# Designing a nanobody against a Vta1/callose synthase N-terminal domain-containing protein

Target sequence: MASQIPPKLKTADLTRFIIKAAQLEKAKPVISYWCEYWIVNQILSKGLHTGDAETLQYTTTLMEKLERV

Starting nanobody sequence: EVQLVESGGGLVQAGGSLRLSCAASGFEDYDYSVTWYRQAPGKEREWVAAIDYAGGLFYADSVKGRFTISRDNSKNTVYLQMNSLKPEDTAVYYCNVIAQIAPGVYALYWGQGTQVTVSS

Structure prediction before any mutation:
Amino acid sequence: MASQIPPKLKTADLTRFIIKAAQLEKAKPVISYWCEYWIVNQILSKGLHTGDAETLQYTTTLMEKLERV
Amino acid sequence: EVQLVESGGGLVQAGGSLRLSCAASGFEDYDYSVTWYRQAPGKEREWVAAIDYAGGLFYADSVKGRFTISRDNSKNTVYLQMNSLKPEDTAVYYCNVIAQIAPGVYALYWGQGTQVTVSS
């Protein structure tokens, strides 16, 4: 899921937050959840998914993950 | 309340065509994008095509040149025109919506799916 970070998210300086959320997932799952929630909101509020199918697919998968937790 | 209703699935011979519809009621005041996914038995769900709220069109490589996604804003309906169908296109097709339902609040919605079966 986070093994491939879409290039548009790297350009928008979201890589460090994505990596940090992944690093926290096992030890601090509640904190990781809210970091990922914040990441989704950054993508959608800034329209980063617009015109970029890779980012749209990434965001959809992340939103589904968060709904299951 | 919002609803997504897929239709247009069915049985068709290879080389044939089908048009799927995704009727999105209750989204009149929202900016939303629509994505088609498909899932064949025993396989993971596969992204197929998307139309964003600004009208940008995106396709998976496996369907480029054969499938066309479009939107009729007057009917709040998104279409997937599927031409030159192959047996490997056999799957349940789902429409998916990401909508901004309030400032800073986003929601994800799925339809119930429509079966597409392509016989050889």

The target is a Vta1/callose synthase N-terminal domain-containing protein from sordariomyceta, possibly just one domain of it. The site consists of two helical stretches and the loop between them, His49 to Asp52. The nanobody's CDR2 meets that loop, while CDR3 lies against Leu44, Thr60 and Met63 on the helices. In the framework, Trp47 rests on target Ala53 and Gln57, and Arg45 forms a salt bridge with target Glu64.

All structures and binding effects here are computed, not measured. Numbering runs sequentially along each chain, without an antibody scheme. Mutations are always in the nanobody, and each variant is compared with the template, the best design so far.

## 1. Y53D/F58H/L108M

Tyr53 and Phe58 in CDR2 touch target Thr50, Gly51 and Ala53, while CDR3's Leu108 covers Thr60, Met63 and Glu64. What happens when all three change?

Result: Predicted affinity is about the same. Asp53 only grazes the loop and His58 keeps Gly51, while Met108, also hydrophobic, retains leucine's partners.

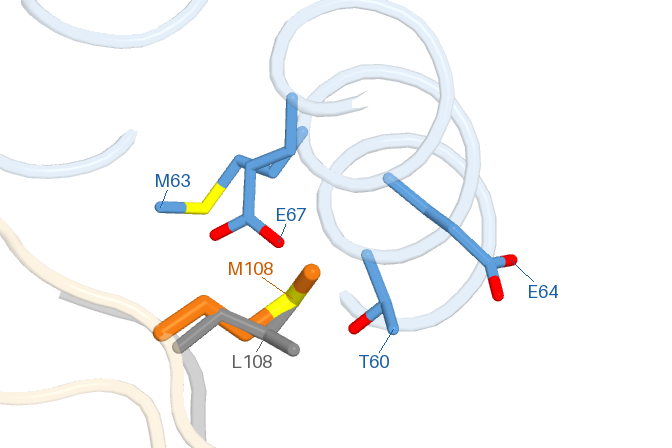
L108M beside target Thr60, Met63, Glu64 and Glu67, with the old side chain gray, the new one orange and the target's residues blue. These views use one predicted model apiece and draw its polar contacts as dashes; the description keeps to bonds found in a majority of the models.

## 2. A107P

Ala107 in CDR3 brushes target Met63. How does proline fare here?

Result: The variant scores below the template, with no reliable binding pose. Proline restricts the backbone and lacks an amide hydrogen, which may disturb CDR3.

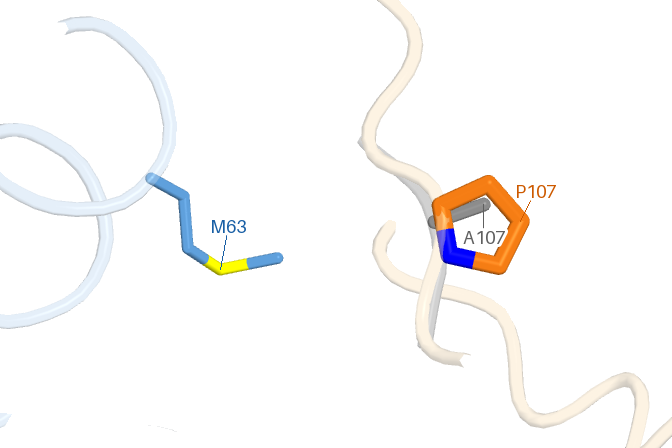
A107P near target Met63.

## 3. F58Y

Phe58 rests against target Gly51 and Ala53. What does adding a hydroxyl do?

Result: The mutation is predicted to be harmless. Tyr58 trades Ala53 for Thr50, and gains and losses elsewhere seem to balance.

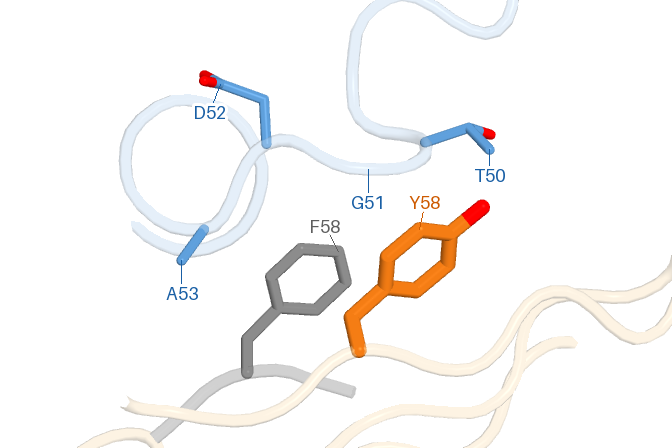
F58Y with target Thr50, Gly51, Asp52 and Ala53.

## 4. L108R

Leu108 lies on target Thr60, Met63 and Glu64. How does a positive charge do beside that glutamate?

Result: Predicted affinity is far lower, and no dependable pose emerges. Burying a charge against Met63 probably costs more than a salt bridge could repay.

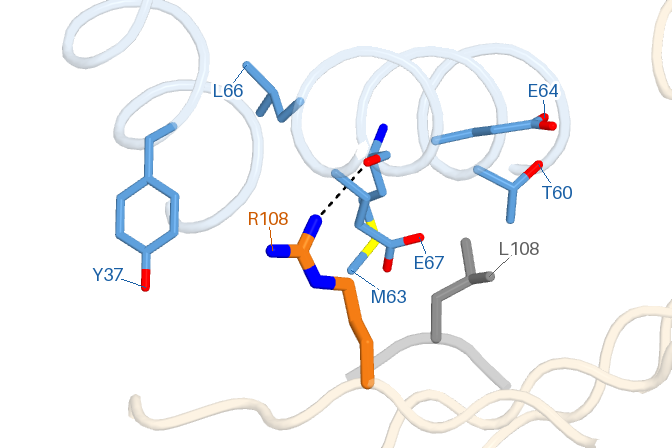
L108R among target residues including Thr60, Met63, Glu64 and Glu67.

## 5. Y106W

CDR3's Tyr106 contacts target Leu44 and hydrogen-bonds to the backbone of Leu44 and Ser45. What if it becomes tryptophan?

Result: The variant scores level with the template. Trp106 keeps the Leu44 contact without the hydrogen bonds, suggesting that they contribute little.

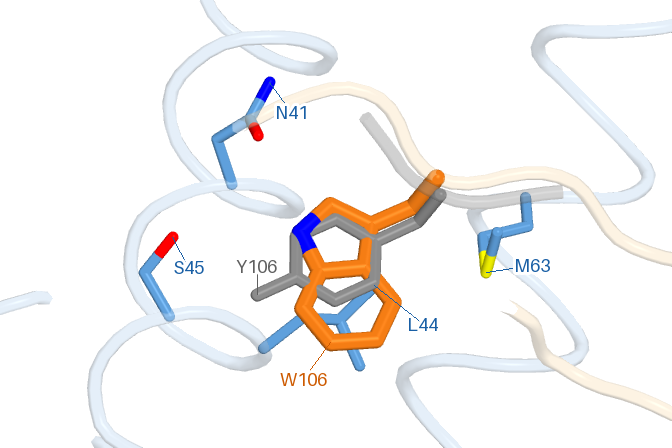
Y106W with target Asn41, Leu44, Ser45 and Met63.

## 6. Y53Q/Y106F/A107I

Tyr53 touches target Thr50, Tyr106 engages Leu44 and Ser45, and Ala107 skims Met63. What follows from an amide and two hydrophobic replacements?

Result: Predicted affinity hardly moves. Gln53 hydrogen-bonds to His49 and Thr50, Phe106 lies against Leu44 and Ser45, and Ile107 stays peripheral. Gains and losses may cancel.

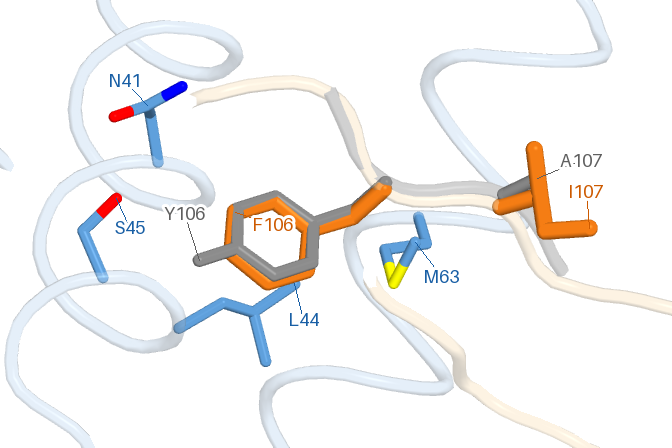
Y106F and A107I near target Asn41, Leu44, Ser45 and Met63.

## 7. S33L/D52S/Y106S

CDR1's Ser33 grazes target Leu56, CDR2's Asp52 hydrogen-bonds to the Gly51 backbone, and Tyr106 sits on Leu44. What comes of enlarging the first and shrinking the others?

Result: The combination is predicted to be harmful and gives no trustworthy pose. Crowding at 33 or lost contacts at 52 or 106 could each be responsible.

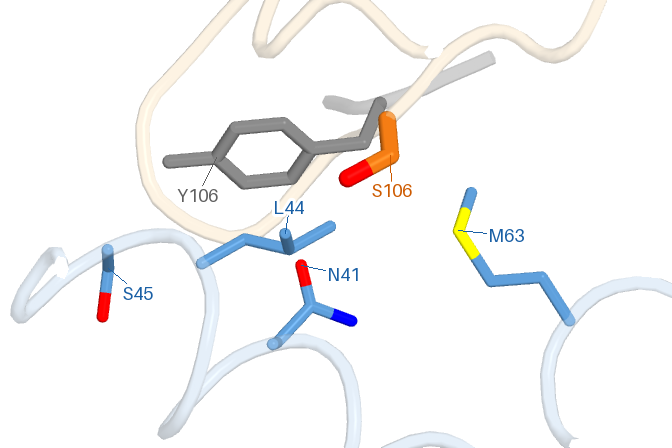
Y106S, laid onto the earlier design's pose, with target Asn41, Leu44, Ser45 and Met63.

## 8. I98W

Ile98 in CDR3 nestles among target Leu44, Thr60 and Met63. How does a larger hydrophobic side chain fare?

Result: This variant scores far below the template, without a convincing pose. The rigid indole is probably too bulky for the space between the helices.

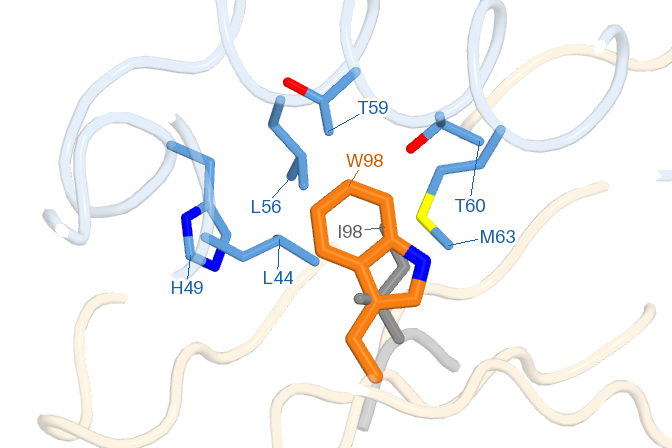
I98W among target residues including Leu44, Thr60 and Met63.

## 9. Y53N/G56Y/F58H

Tyr53 touches target Thr50, Phe58 touches Gly51 and Ala53, and Gly56 has no stable partner. What does this reworking of CDR2 do?

Result: Predicted affinity is higher, and the variant becomes the template. Asn53 hydrogen-bonds to His49 and Thr50, Tyr56 covers Thr50 and Gly51, and His58 spans target Gly51, Asp52 and Ala53. Fuller coverage of the loop plausibly explains the gain, though no single mutation can be credited.

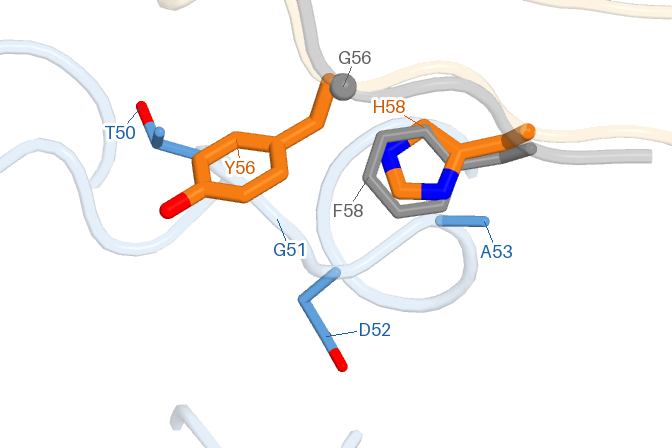
F58H and G56Y against target Thr50, Gly51, Asp52 and Ala53.

## 10. A54V

Ala54 in CDR2 only just reaches target Thr50. Does a branched side chain matter?

Result: The change is predicted to be harmless. Val54 now rests on Thr50, but that extra contact brings no evident advantage.

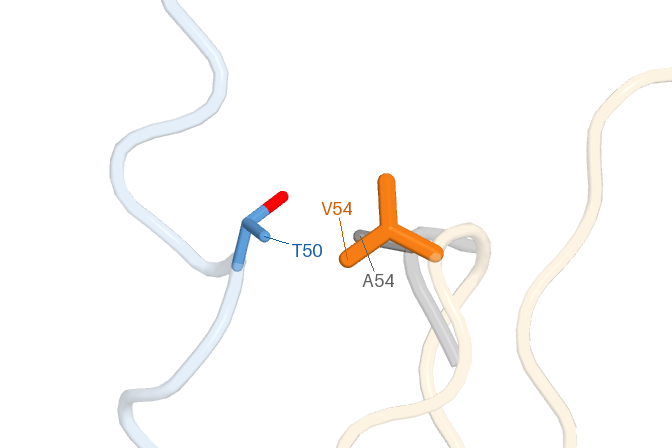
A54V beside target Thr50.

## 11. D52T/Y56R/Y106V

The nanobody's Asp52 and Tyr56 engage target Thr50 and Gly51, while Tyr106 meets Asn41, Leu44 and Ser45. What happens when all three are replaced?

Result: Predicted affinity is much lower, with no reliable pose. Altering two loop contacts and a helix contact together may remove too much support, but their effects cannot be separated.

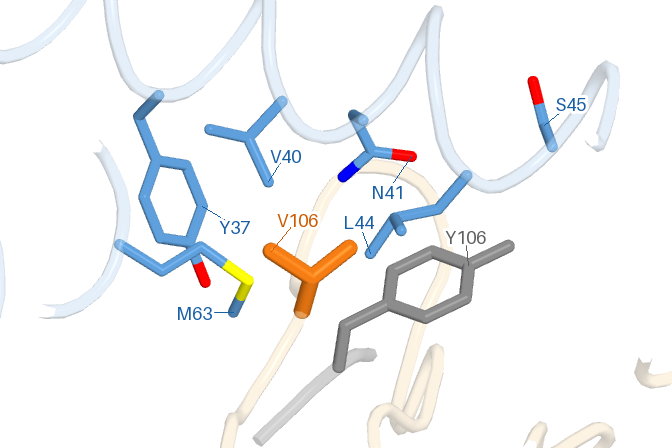
Y106V near target residues including Asn41, Leu44 and Ser45.

## 12. S33A

Ser33 lightly touches target Leu56. Does its hydroxyl matter?

Result: The variant scores about even with the template. Ala33 touches Leu56 just as lightly, so the hydroxyl appears dispensable.

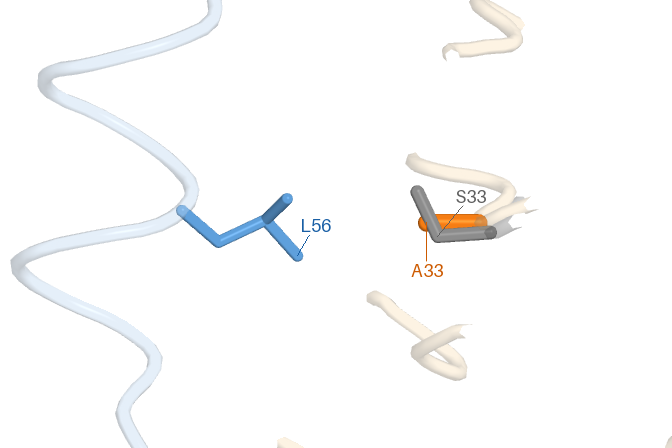
S33A near target Leu56.

## 13. H58K

His58 lies across target Gly51, Asp52 and Ala53. What does lysine do next to that aspartate?

Result: The mutation is predicted to be harmful. Lys58 keeps only Gly51, and the nanobody's Asp52 loses its Thr50 contact and its hydrogen bond to Gly51. A flat ring seems to support this region better than a flexible chain.

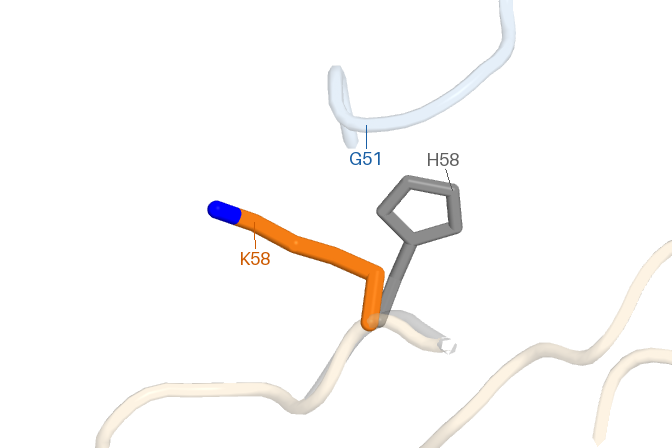
H58K near target Gly51, with the old binder laid onto the new pose.

## 14. A54N/Y56Q/I98M

Ala54 skims target Thr50, Tyr56 covers Thr50 and Gly51, and Ile98 contacts Leu44, Thr60 and Met63. How do two amides and a methionine compare?

Result: They score below the template. Asn54 stays marginal, Gln56 merely brushes Gly51, and Met98 gives up Leu44 while adding Leu56 and Thr59. Losing the ring at 56 is one possible cause, though it is not tested alone.

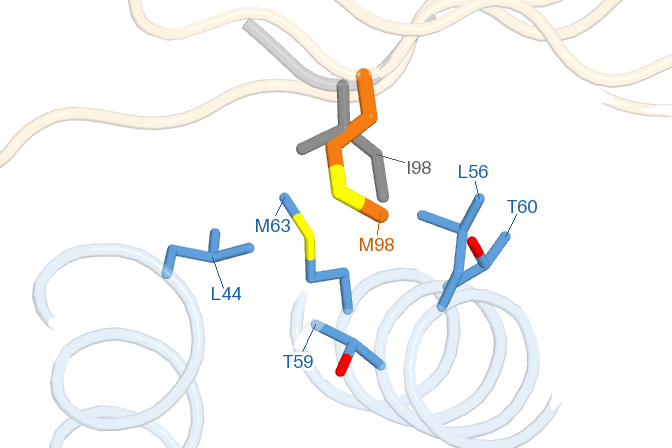
I98M among target Leu44, Leu56, Thr59, Thr60 and Met63.

## 15. N96L

Asn96, at the base of CDR3, grazes target Thr60. What if it turns hydrophobic?

Result: Predicted affinity is lower. Leu96 settles against Thr60, but Leu108 loses contact with target Glu64, so the new side chain may displace its neighbor.

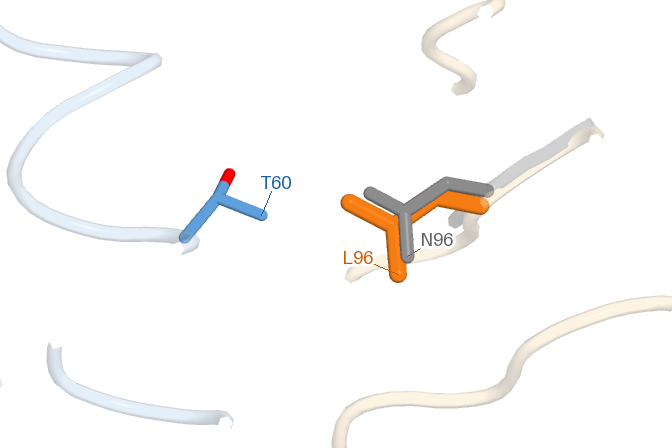
N96L beside target Thr60.

## 16. D52G/I98F/L108K

The nanobody's Asp52 holds target Thr50 and Gly51, while Ile98 and Leu108 share Thr60 and Met63. What do glycine, phenylalanine and lysine make of these positions?

Result: The set is predicted to be very harmful, and no dependable pose is found. Bulk at 98 and charge at 108 echo variants 8 and 4, and removing the aspartate may add to the damage.

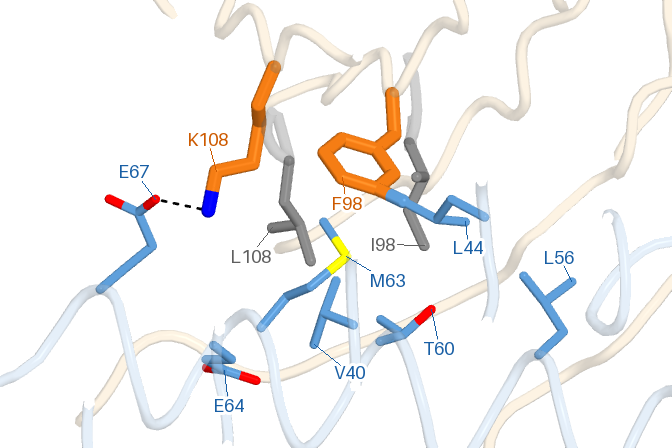
I98F and L108K among target residues including Leu44, Thr60, Met63 and Glu64.

## 17. A54G

Ala54 sits at the edge of target Thr50. What happens without its methyl group?

Result: The variant scores above the template and replaces it. Gly54 still hardly touches Thr50, and framework Tyr37 regains a contact with target Thr60 that was lost in variant 9. The local contacts do not explain the gain, although glycine may ease the CDR2 turn.

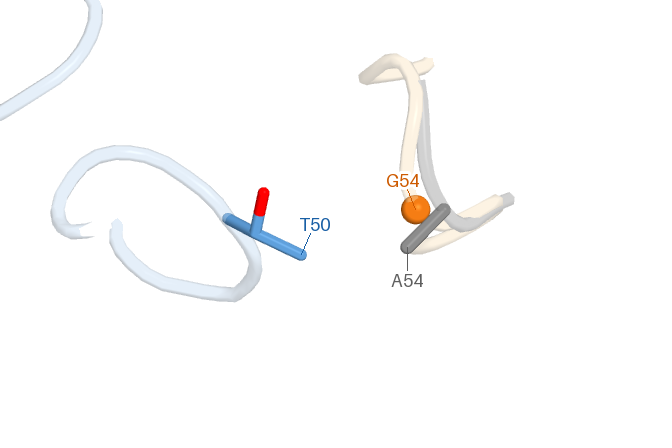
A54G beside target Thr50.

## 18. G54A/N96S/L108R

Gly54 and Asn96 lightly touch target Thr50 and Thr60, respectively, and Leu108 spans Thr60, Met63, Glu64 and Glu67. How does arginine fare alongside two small residues?

Result: Predicted affinity is far lower, with no credible pose. Arg108 is the likeliest cause, given its effect alone, and the return to Ala54 undoes the previous gain.

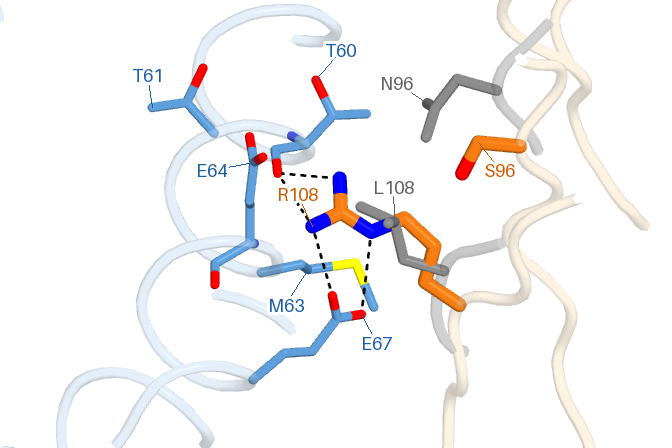
L108R and N96S near target Thr60, Thr61, Met63, Glu64 and Glu67.

## 19. Y106T

Tyr106 contacts target Asn41 and Leu44 and hydrogen-bonds to the Ser45 backbone. What does a small, branched, polar residue do instead?

Result: The mutation is predicted to be helpful and is carried forward. Thr106 fits against target Val40, Leu44 and Met63, hydrogen-bonds to Asn41, and bonds through its backbone to target Tyr37. The nanobody's Gln100 gains a hydrogen bond to the Asn41 backbone, while Trp110 loses its bond to Glu64 and Tyr37 and Ile98 leave Thr60.

Threonine probably lets CDR3 sit closer to the helix, offering both a methyl and a hydroxyl. Serine and valine each offer only one of these, but they appear only alongside other mutations, so the comparison is uncertain.

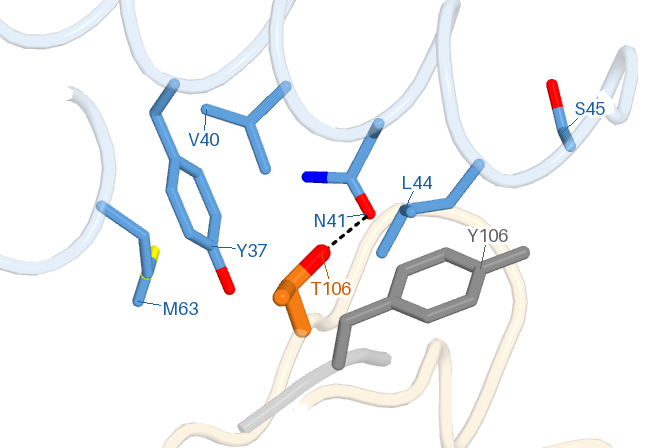
Y106T with target Tyr37, Val40, Asn41, Leu44, Ser45 and Met63.

## What the predictions favor

The best design is variant 19, which carries Y53N/A54G/G56Y/F58H/Y106T. Its predicted affinity is far higher than that of the starting nanobody, and its modelled interface is confident.

Final sequence: EVQLVESGGGLVQAGGSLRLSCAASGFEDYDYSVTWYRQAPGKEREWVAAIDNGGYLHYADSVKGRFTISRDNSKNTVYLQMNSLKPEDTAVYYCNVIAQIAPGVTALYWGQGTQVTVSS

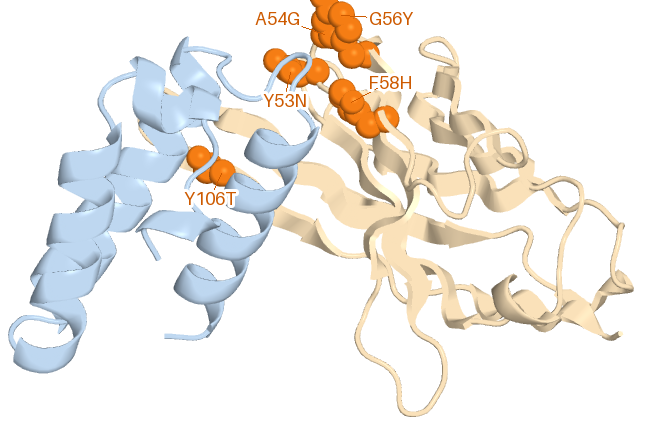
The final complex, with the target pale blue, the binder pale orange and side chains that differ from the start as orange spheres.

At the target's His49–Asp52 loop, the predictions favor a CDR2 that combines hydrogen bonds from Asp52 and Asn53 with rings at 56 and 58 and glycine at 54. Every variant replacing the nanobody's Asp52 scores lower, though always with other mutations present.

On the helices, they favor medium-sized hydrophobic residues, Ile98 and Leu108, around target Met63. Compact Thr106 serves both the greasy Val40/Leu44 patch and polar Asn41, which also bonds with the nanobody's Gln100 and the backbone of Gly104 and Val105. Framework Arg45 and Trp47 keep their contacts with Glu64 and with Ala53 and Gln57.

The changes to avoid are a bulky ring at 98, a positive charge at 108 or 58, proline at 107 and leucine at 96. A nearby acidic residue or one extra contact is not enough to raise predicted affinity, and the side chain must also fit the space available.